Client: The target is the P27 family phage terminase small subunit: MGYKLTKDEVQKQKQLKEDLTNELISQGKDKSYYFDLVNQYCEMFAICRALIADIKERGVSIAWANGEKQKGYKKNDSIAEFNKTNMQMLKILNELGLRGANIEVDNKNEVGSLL

The starting nanobody is: QVQLVESGGGPVEAGGSLRLSCAASGRTDDIDAMAWFRQAPGKEREFLSVLVLSSGTQSIADSVKGRFTMSRDPAKITVYLQMNGLKPEDTAVYYCAALDLDSYFNLLSAESYDDWGQGTQVTVSS

Backbone model:
């Protein structure tokens, strides 16, 4: 896909990587498995930004035609894909021990704001 | 285009101490973490420690925990490895490495580090 993260989004993605990495180290979770999950989470962040950009550009309802006699509107497929990707991101946070509860993560506001 | 220069190695008797330094120069604005590895003859490079430059957060390998301490100079991109209670099995070439978090990373894996020093020899005698 041709979507490129904005400069602000690149900076947020990098800050998220650092925050998650620092929290993993502070919790004694500095292991390859957890670093893999951080990498996956940050890739899904970029996917979510691309899906949101598509929804903003094409809207939630997209004109549909099948020949001249069948016309209407359908949901933008990016909405469903965004929901699936966002749900997987929440599962990764849960696996890291950093899900939406604010008690165990010093940078909760930044992680929560990405969702 | 990043140059990493290690110093402080050399011969030392068992039980002794050494302090290694690694100075980074060149295009250092992309360095997110710096690490120490070592490689004994006939073995693969072994992770020792890593420091995330922005936060100072550190990880240190269990094999050297309690004996080795990593630190940084806050005024420049220089990291240190203080090695105490040295043993003959600590004999190795010690490497400094630098990592950019922009791509896939594993802080414990040598493969994630883009820039390496030439290494400094530490030889611990009985």
């Amino acid at each position: 896909m041709g979507y490129k993260l904005t400069k602000d989004e690149v900076q947020k993605q990098k800050q998220l990587k650092e925050d998650l990495t620092n929290e993993l180290i502070s919790q004694g979770k500095d292991k390859s498995y957890y670093f893999d999950l951080v990498n996956q989470y940050c890739e899904m962040f970029a996917i979510c930004r691309a899906l949101i950009a598509d929804i903003k550009e094409r809207g939630v309802s997209i004109a549909w035609a099948n020949g001249e006699k069948q016309k209407g509107y359908k949901k933008n497929d990016s909405i469903a894909e965004f929901n699936k990707t966002n749900m997987q991101m929440l599962k990764i946070l849960n696996e890291l021990g950093l899900r939406g509860a604010n008690i165990e993560v010093d940078n909760k506001n930044e992680v929560g704001s990405l969702l | 285009q990043v140059q990493l220069v290690e110093s402080g190695g050399g011969p030392v008797e068992a039980g002794g101490s050494l302090r290694l330094s690694c100075a980074a120069s060149g295009r250092t604005d992309d360095i997110d973490a710096m690490a120490w590895f070592r490689q004994a003859p006939g073995k693969e490079r072994e992770f020792l420690s890593v420091l995330v430059l922005s936060s100072g957060t550190q990880s240190i390998a269990d094999s050297v925990k309690g004996r080795f301490t990593m630190s940084r100079d806050p005024a420049k991109i220089t990291v240190y490895l203080q090695m105490n209670g040295l043993k003959p099995e600590d004999t190795a070439v010690y490497y400094c490495a630098a990592l950019d978090l922009d791509s896939y990373f594993n802080l414990l894996s040598a493969e994630s580090y883009d820039d390496w020093g030439q290494g400094t020899q530490v030889t611990v005698s009985s």

Consultant: All structures and binding effects discussed here are computed predictions rather than measurements.

Client: Numbering each chain sequentially, the first step makes F105->Y and L108->F in the binder's CDR3. What happens?

Consultant: The pair underperforms in silico, so the starting design remains the baseline. F105 originally nestles against target K17, F35, V38 and N39, and L108 against target K31 and F35. The variant has no reliable pose. Added bulk may fit poorly around F35, but neither replacement can be singled out.

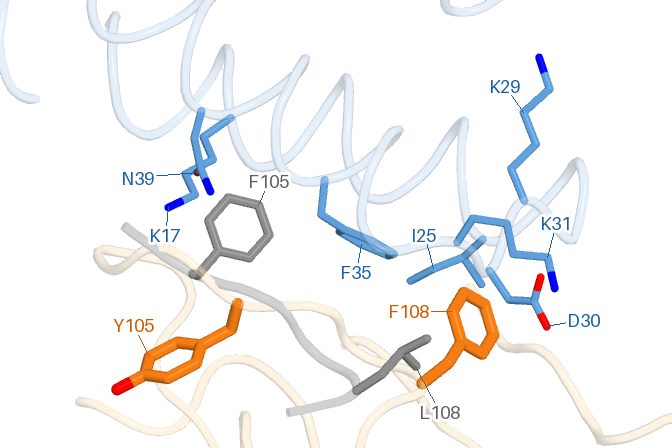
F105->Y and L108->F near target K17, K31, F35 and N39, with old side chains gray, new ones orange and target residues blue. The close-ups each come from a single predicted structure, whose polar contacts are dashed; the description keeps to bonds found in a majority of the models.

Client: What about D32->E in CDR1 with S54->Y in CDR2?

Consultant: This also underperforms and is dropped. In the baseline, D32 forms a salt bridge with target K14, and S54 hydrogen-bonds to target E18. Both replacements are larger and might crowd that helix, though the variant cannot be placed with confidence.

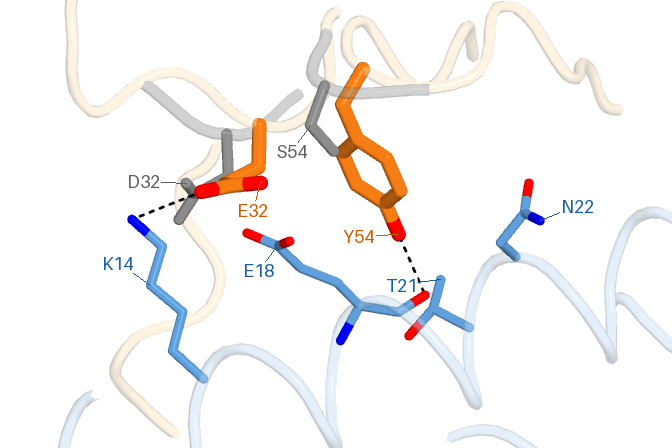
D32->E and S54->Y beside target K14, E18, T21 and N22.

Client: And T57->V in CDR2 with N106->L in CDR3?

Consultant: They underperform by a wide margin. T57 rests on target N22 and I25, while N106 hydrogen-bonds to target S32. Both replacements remove polar groups, which could matter, but there is no dependable pose to confirm it.

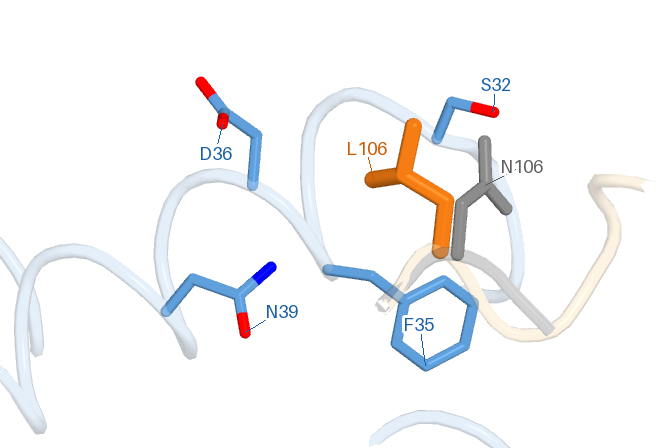
N106->L near target S32, F35, D36 and N39.

Client: How does Y104->H in CDR3 fare alone?

Consultant: It roughly ties the baseline and is not kept. Tyrosine hydrogen-bonds to target D36 and leans on N39; histidine keeps that packing and bonds to N39 instead. One polar contact plausibly compensates for the other.

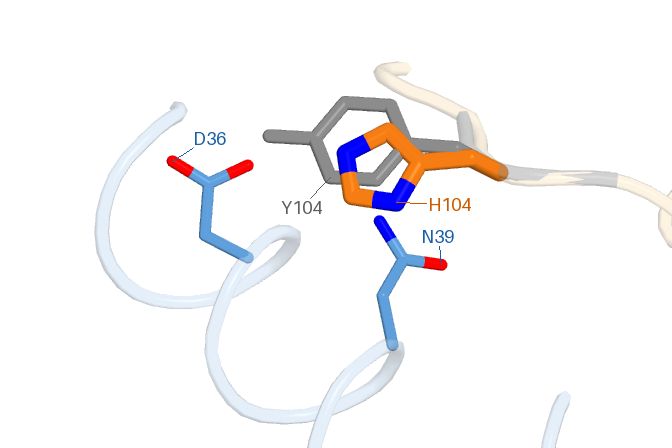
Y104->H with target D36 and N39.

Client: What does D102->Q do in the same loop?

Consultant: It makes little difference in silico, so D102 stays. Glutamine loses the salt bridge to target K14 but retains the backbone hydrogen bond to K17, suggesting that this charge is dispensable.

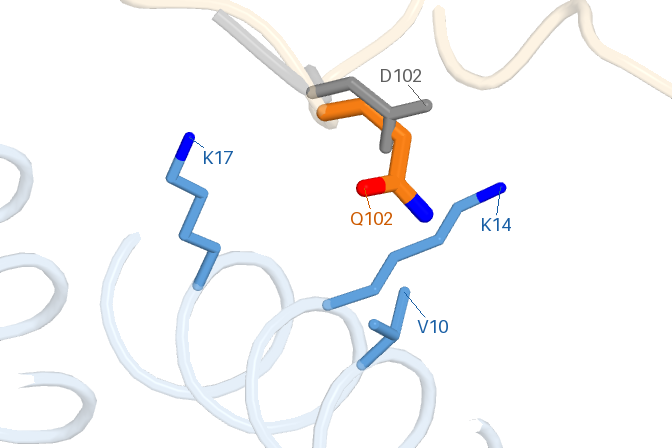
D102->Q with target V10, K14 and K17.

Client: Next, S103->R and L107->M, both in CDR3?

Consultant: Level again, leaving the baseline unchanged. Position 103 bonds to target K17 through its backbone, which arginine also supplies. Methionine, hydrophobic like leucine, covers the same target residues, T21 and F35.

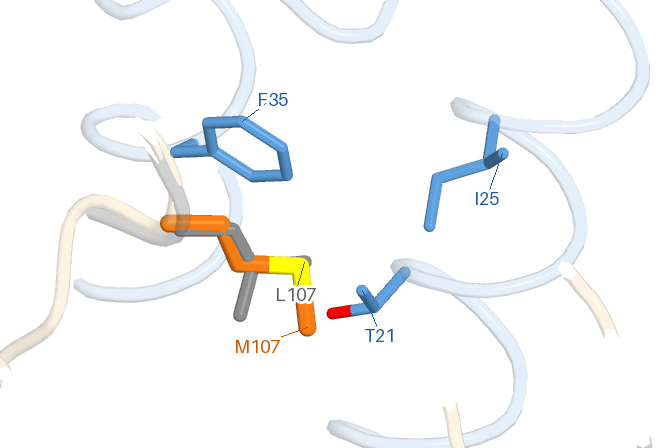
L107->M beside target T21, I25 and F35.

Client: What if the only replacement is D32->R?

Consultant: The design underperforms severely and is set aside. Aspartate pairs with target K14, despite lying near the like-charged E18. Arginine yields no trustworthy pose; repulsion from K14 or its sheer length may be responsible.

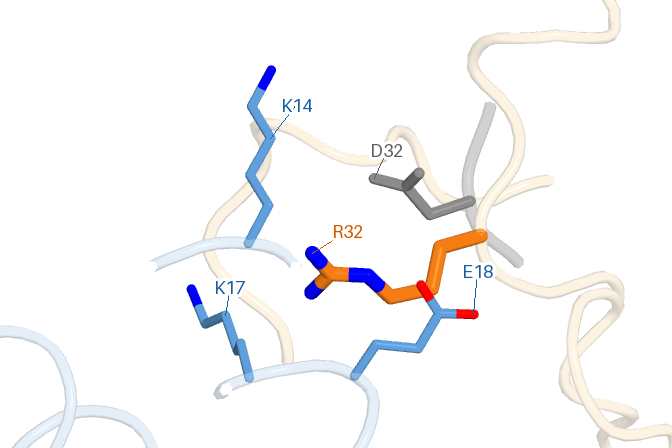
D32->R near target K14, K17 and E18.

Client: And T57->R by itself?

Consultant: That outperforms in silico and becomes the baseline. Arginine preserves threonine's packing against target N22 and I25 and extends to S26, while binder F105 picks up target T21. The longer side chain appears to help by covering more of the helix; no salt bridge is predicted for it.

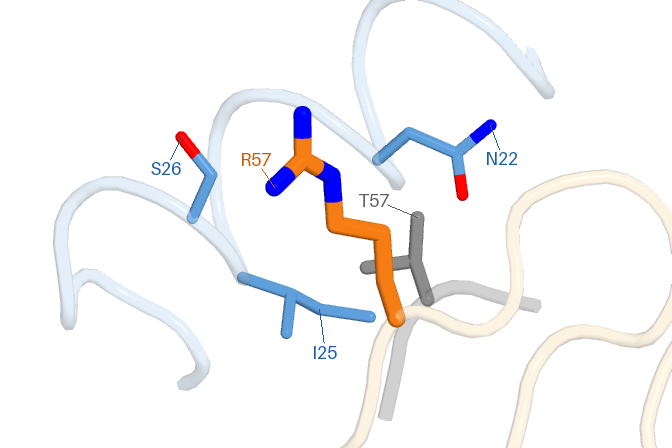
T57->R alongside target N22, I25 and S26.

Client: From there, how about D32->N with L101->I in CDR3?

Consultant: It underperforms heavily, and neither is retained. Asparagine removes the charge that pairs with target K14. Isoleucine branches close to the backbone, where L101 hydrogen-bonds to target K17 while packing against K17 and E18. Either could be disruptive, and without a credible pose the cause stays open.

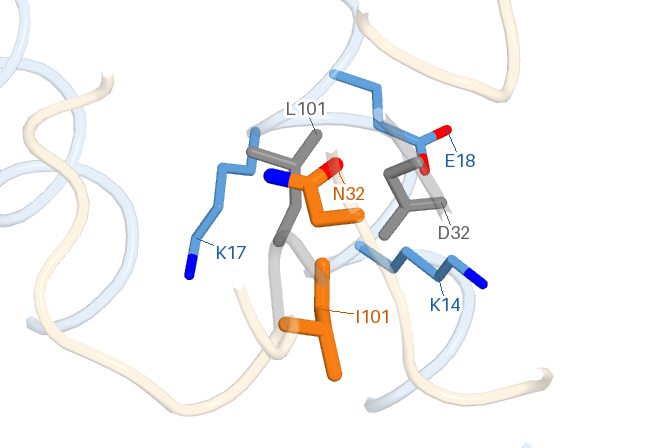
D32->N and L101->I near target K14, K17 and E18.

Client: The next step pairs V52->L in CDR2 with N106->D. The result?

Consultant: Together they outperform the baseline, and both carry forward. Valine only grazes target N22 and I25, whereas leucine settles against T21, N22 and I25. D106 keeps asparagine's hydrogen bond to target S32. Meanwhile, binder S54 switches from target E18 to N22, and binder L107 loses target T21. Fuller packing is a plausible explanation, though the replacements are not separated.

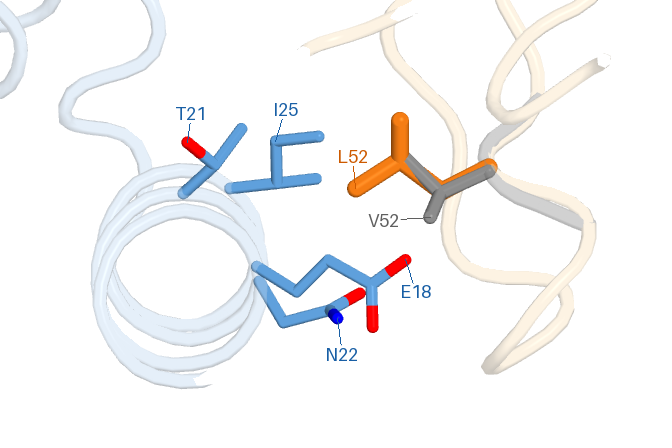
V52->L with target E18, T21, N22 and I25.

Client: What comes of D32->T?

Consultant: It performs on a par, so D32 remains. Threonine packs against target E18, and the salt bridges from binder positions 32 and 102 to target K14 both disappear. Relief from repulsion with E18 may offset that, along with recovered contacts such as binder S54's bond to E18.

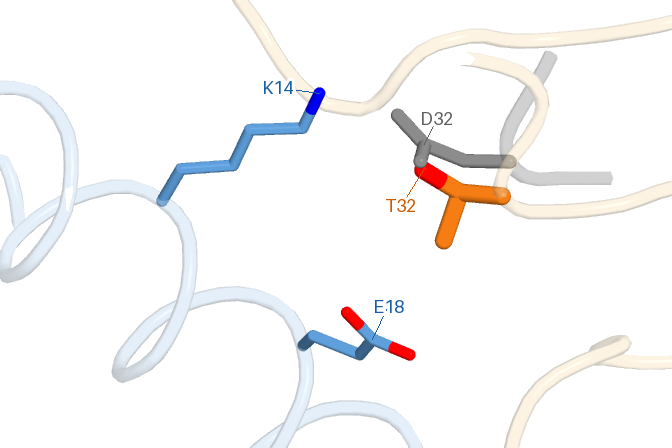
D32->T beside target K14 and E18.

Client: And S55->Y in CDR2 with D102->S?

Consultant: This combination outperforms in silico and is the new baseline. S55 offers a hydrogen bond to target N22; tyrosine lies across E18, D19 and N22 and bonds to D19. S102 gives up the salt bridge to target K14 and merely brushes K17. Binder R57 now bonds to target N22, S54 returns to target E18, and L107 regains target T21. The ring's broader coverage may drive the gain, but it is never tested alone.

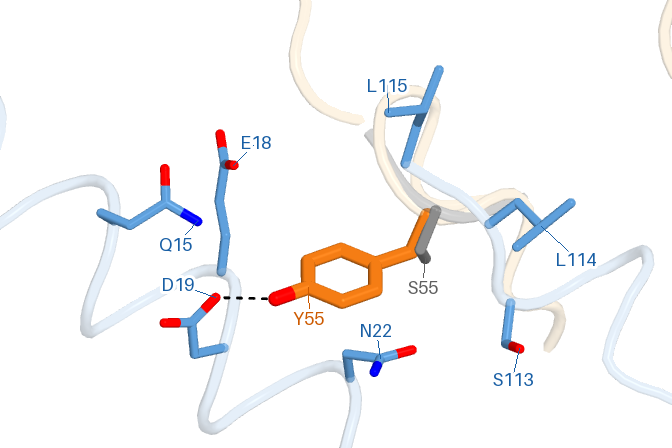
S55->Y, with the old binder laid onto the new pose, near target Q15, E18, D19 and N22.

Client: How do G56->S and R57->Y in CDR2 compare?

Consultant: They underperform and are discarded. Position 56 makes no lasting target contact either way. Y57 keeps only target S26, losing arginine's hold on N22 and I25, and binder S54 loses its bond to target E18. Those losses probably contribute, though removing glycine could also constrain the loop.

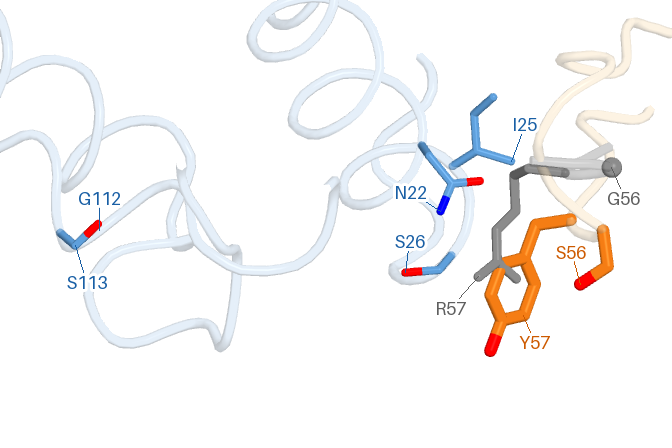
G56->S and R57->Y near target N22, I25 and S26.

Client: What about S103->R with E111->S in CDR3?

Consultant: There is no appreciable change, and the baseline stands. The backbone bond from position 103 to target K17 persists, and neither residue at 111 steadily engages the target. Binder S54's bond to target E18 goes without evident cost.

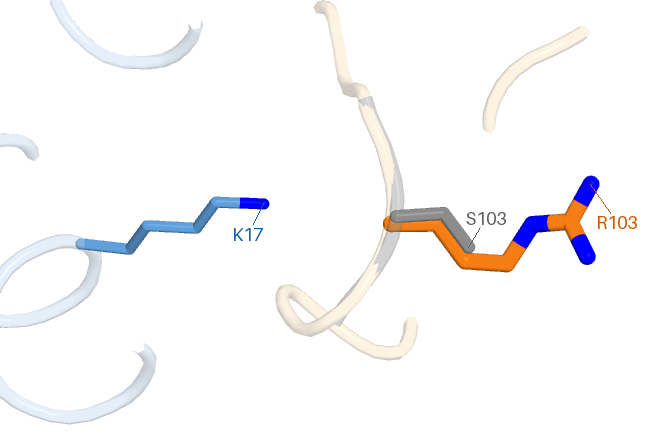
S103->R beside target K17.

Client: And Q58->T in CDR2 with Y104->D?

Consultant: The pair comes out even and is not adopted. Either residue at 58 just skims target I25. D104 still touches target N39, but loses the bond to D36 and sits near the negatively charged E43. That looks unfavorable, so the contacts do not explain the tie.

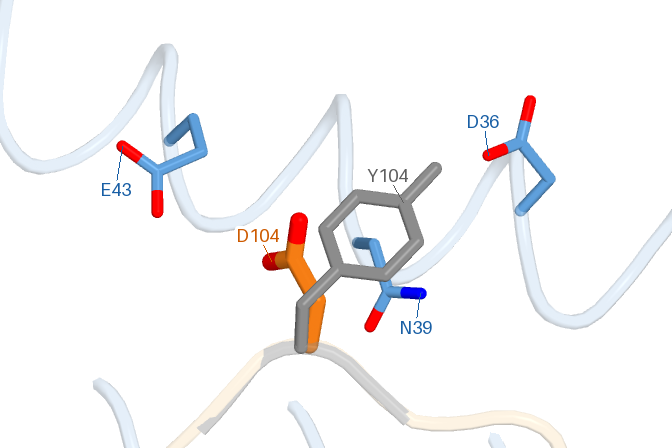
Y104->D with target D36, N39 and E43.

Client: What happens with S54->N and S103->R?

Consultant: They match the baseline in silico without displacing it. Asparagine takes over serine's hydrogen bond to target E18, and R103 keeps the backbone bond to target K17. Binder Y55 adds bonds to target Q15 and the backbone of D19, with no evident benefit.

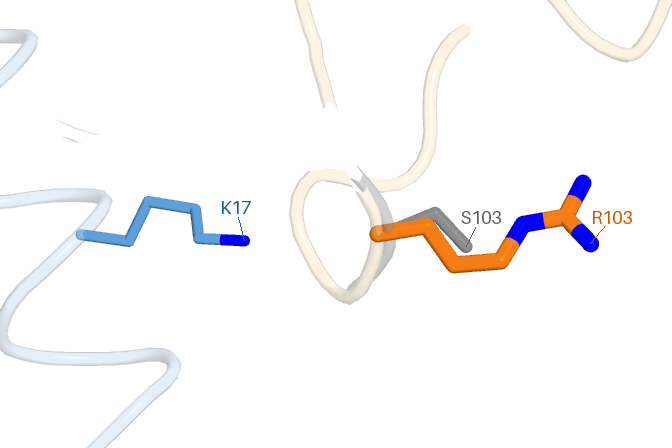
S103->R shown with target K17.

Client: Which design is best overall?

Consultant: The one carrying V52->L, S55->Y, T57->R, D102->S and N106->D. It far outperforms the start in silico, with moderate confidence in its predicted interface. Its sequence is: QVQLVESGGGPVEAGGSLRLSCAASGRTDDIDAMAWFRQAPGKEREFLSVLLLSYGRQSIADSVKGRFTMSRDPAKITVYLQMNGLKPEDTAVYYCAALDLSSYFDLLSAESYDDWGQGTQVTVSS

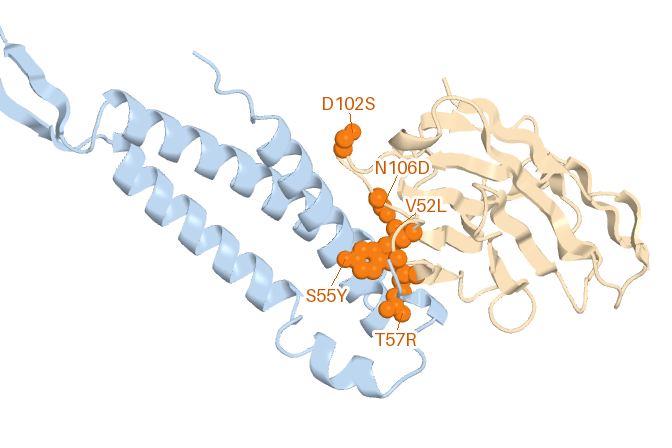
The whole final complex, target pale blue and binder pale orange, with side chains that differ from the start as orange spheres.

Client: So what does this target want from a binder?

Consultant: The predictions favor broad CDR2 coverage of the target helix from E18 to S26: leucine at 52, a hydrogen-bonding aromatic at 55, and a long, polar-tipped arginine at 57. Small polar residues at 54 and 59 bond to target E18 and D30.

In CDR3, they favor keeping hydrophobic F105, L107 and L108 around target F35, a polar residue at 106 for target S32, and backbone bonds from 101 and 103 to target K17. Binder positions 102 to 104 tolerate varied side chains, and 107 accepts methionine. Binder D32 and D100 pair with target K14, although threonine serves about equally well at 32.

They argue against arginine at 32. They also disfavor several pairs whose members cannot be blamed individually: enlarging 105 and 108, enlarging 32 and 54, making 57 and 106 nonpolar, D32->N with L101->I, and G56->S with R57->Y.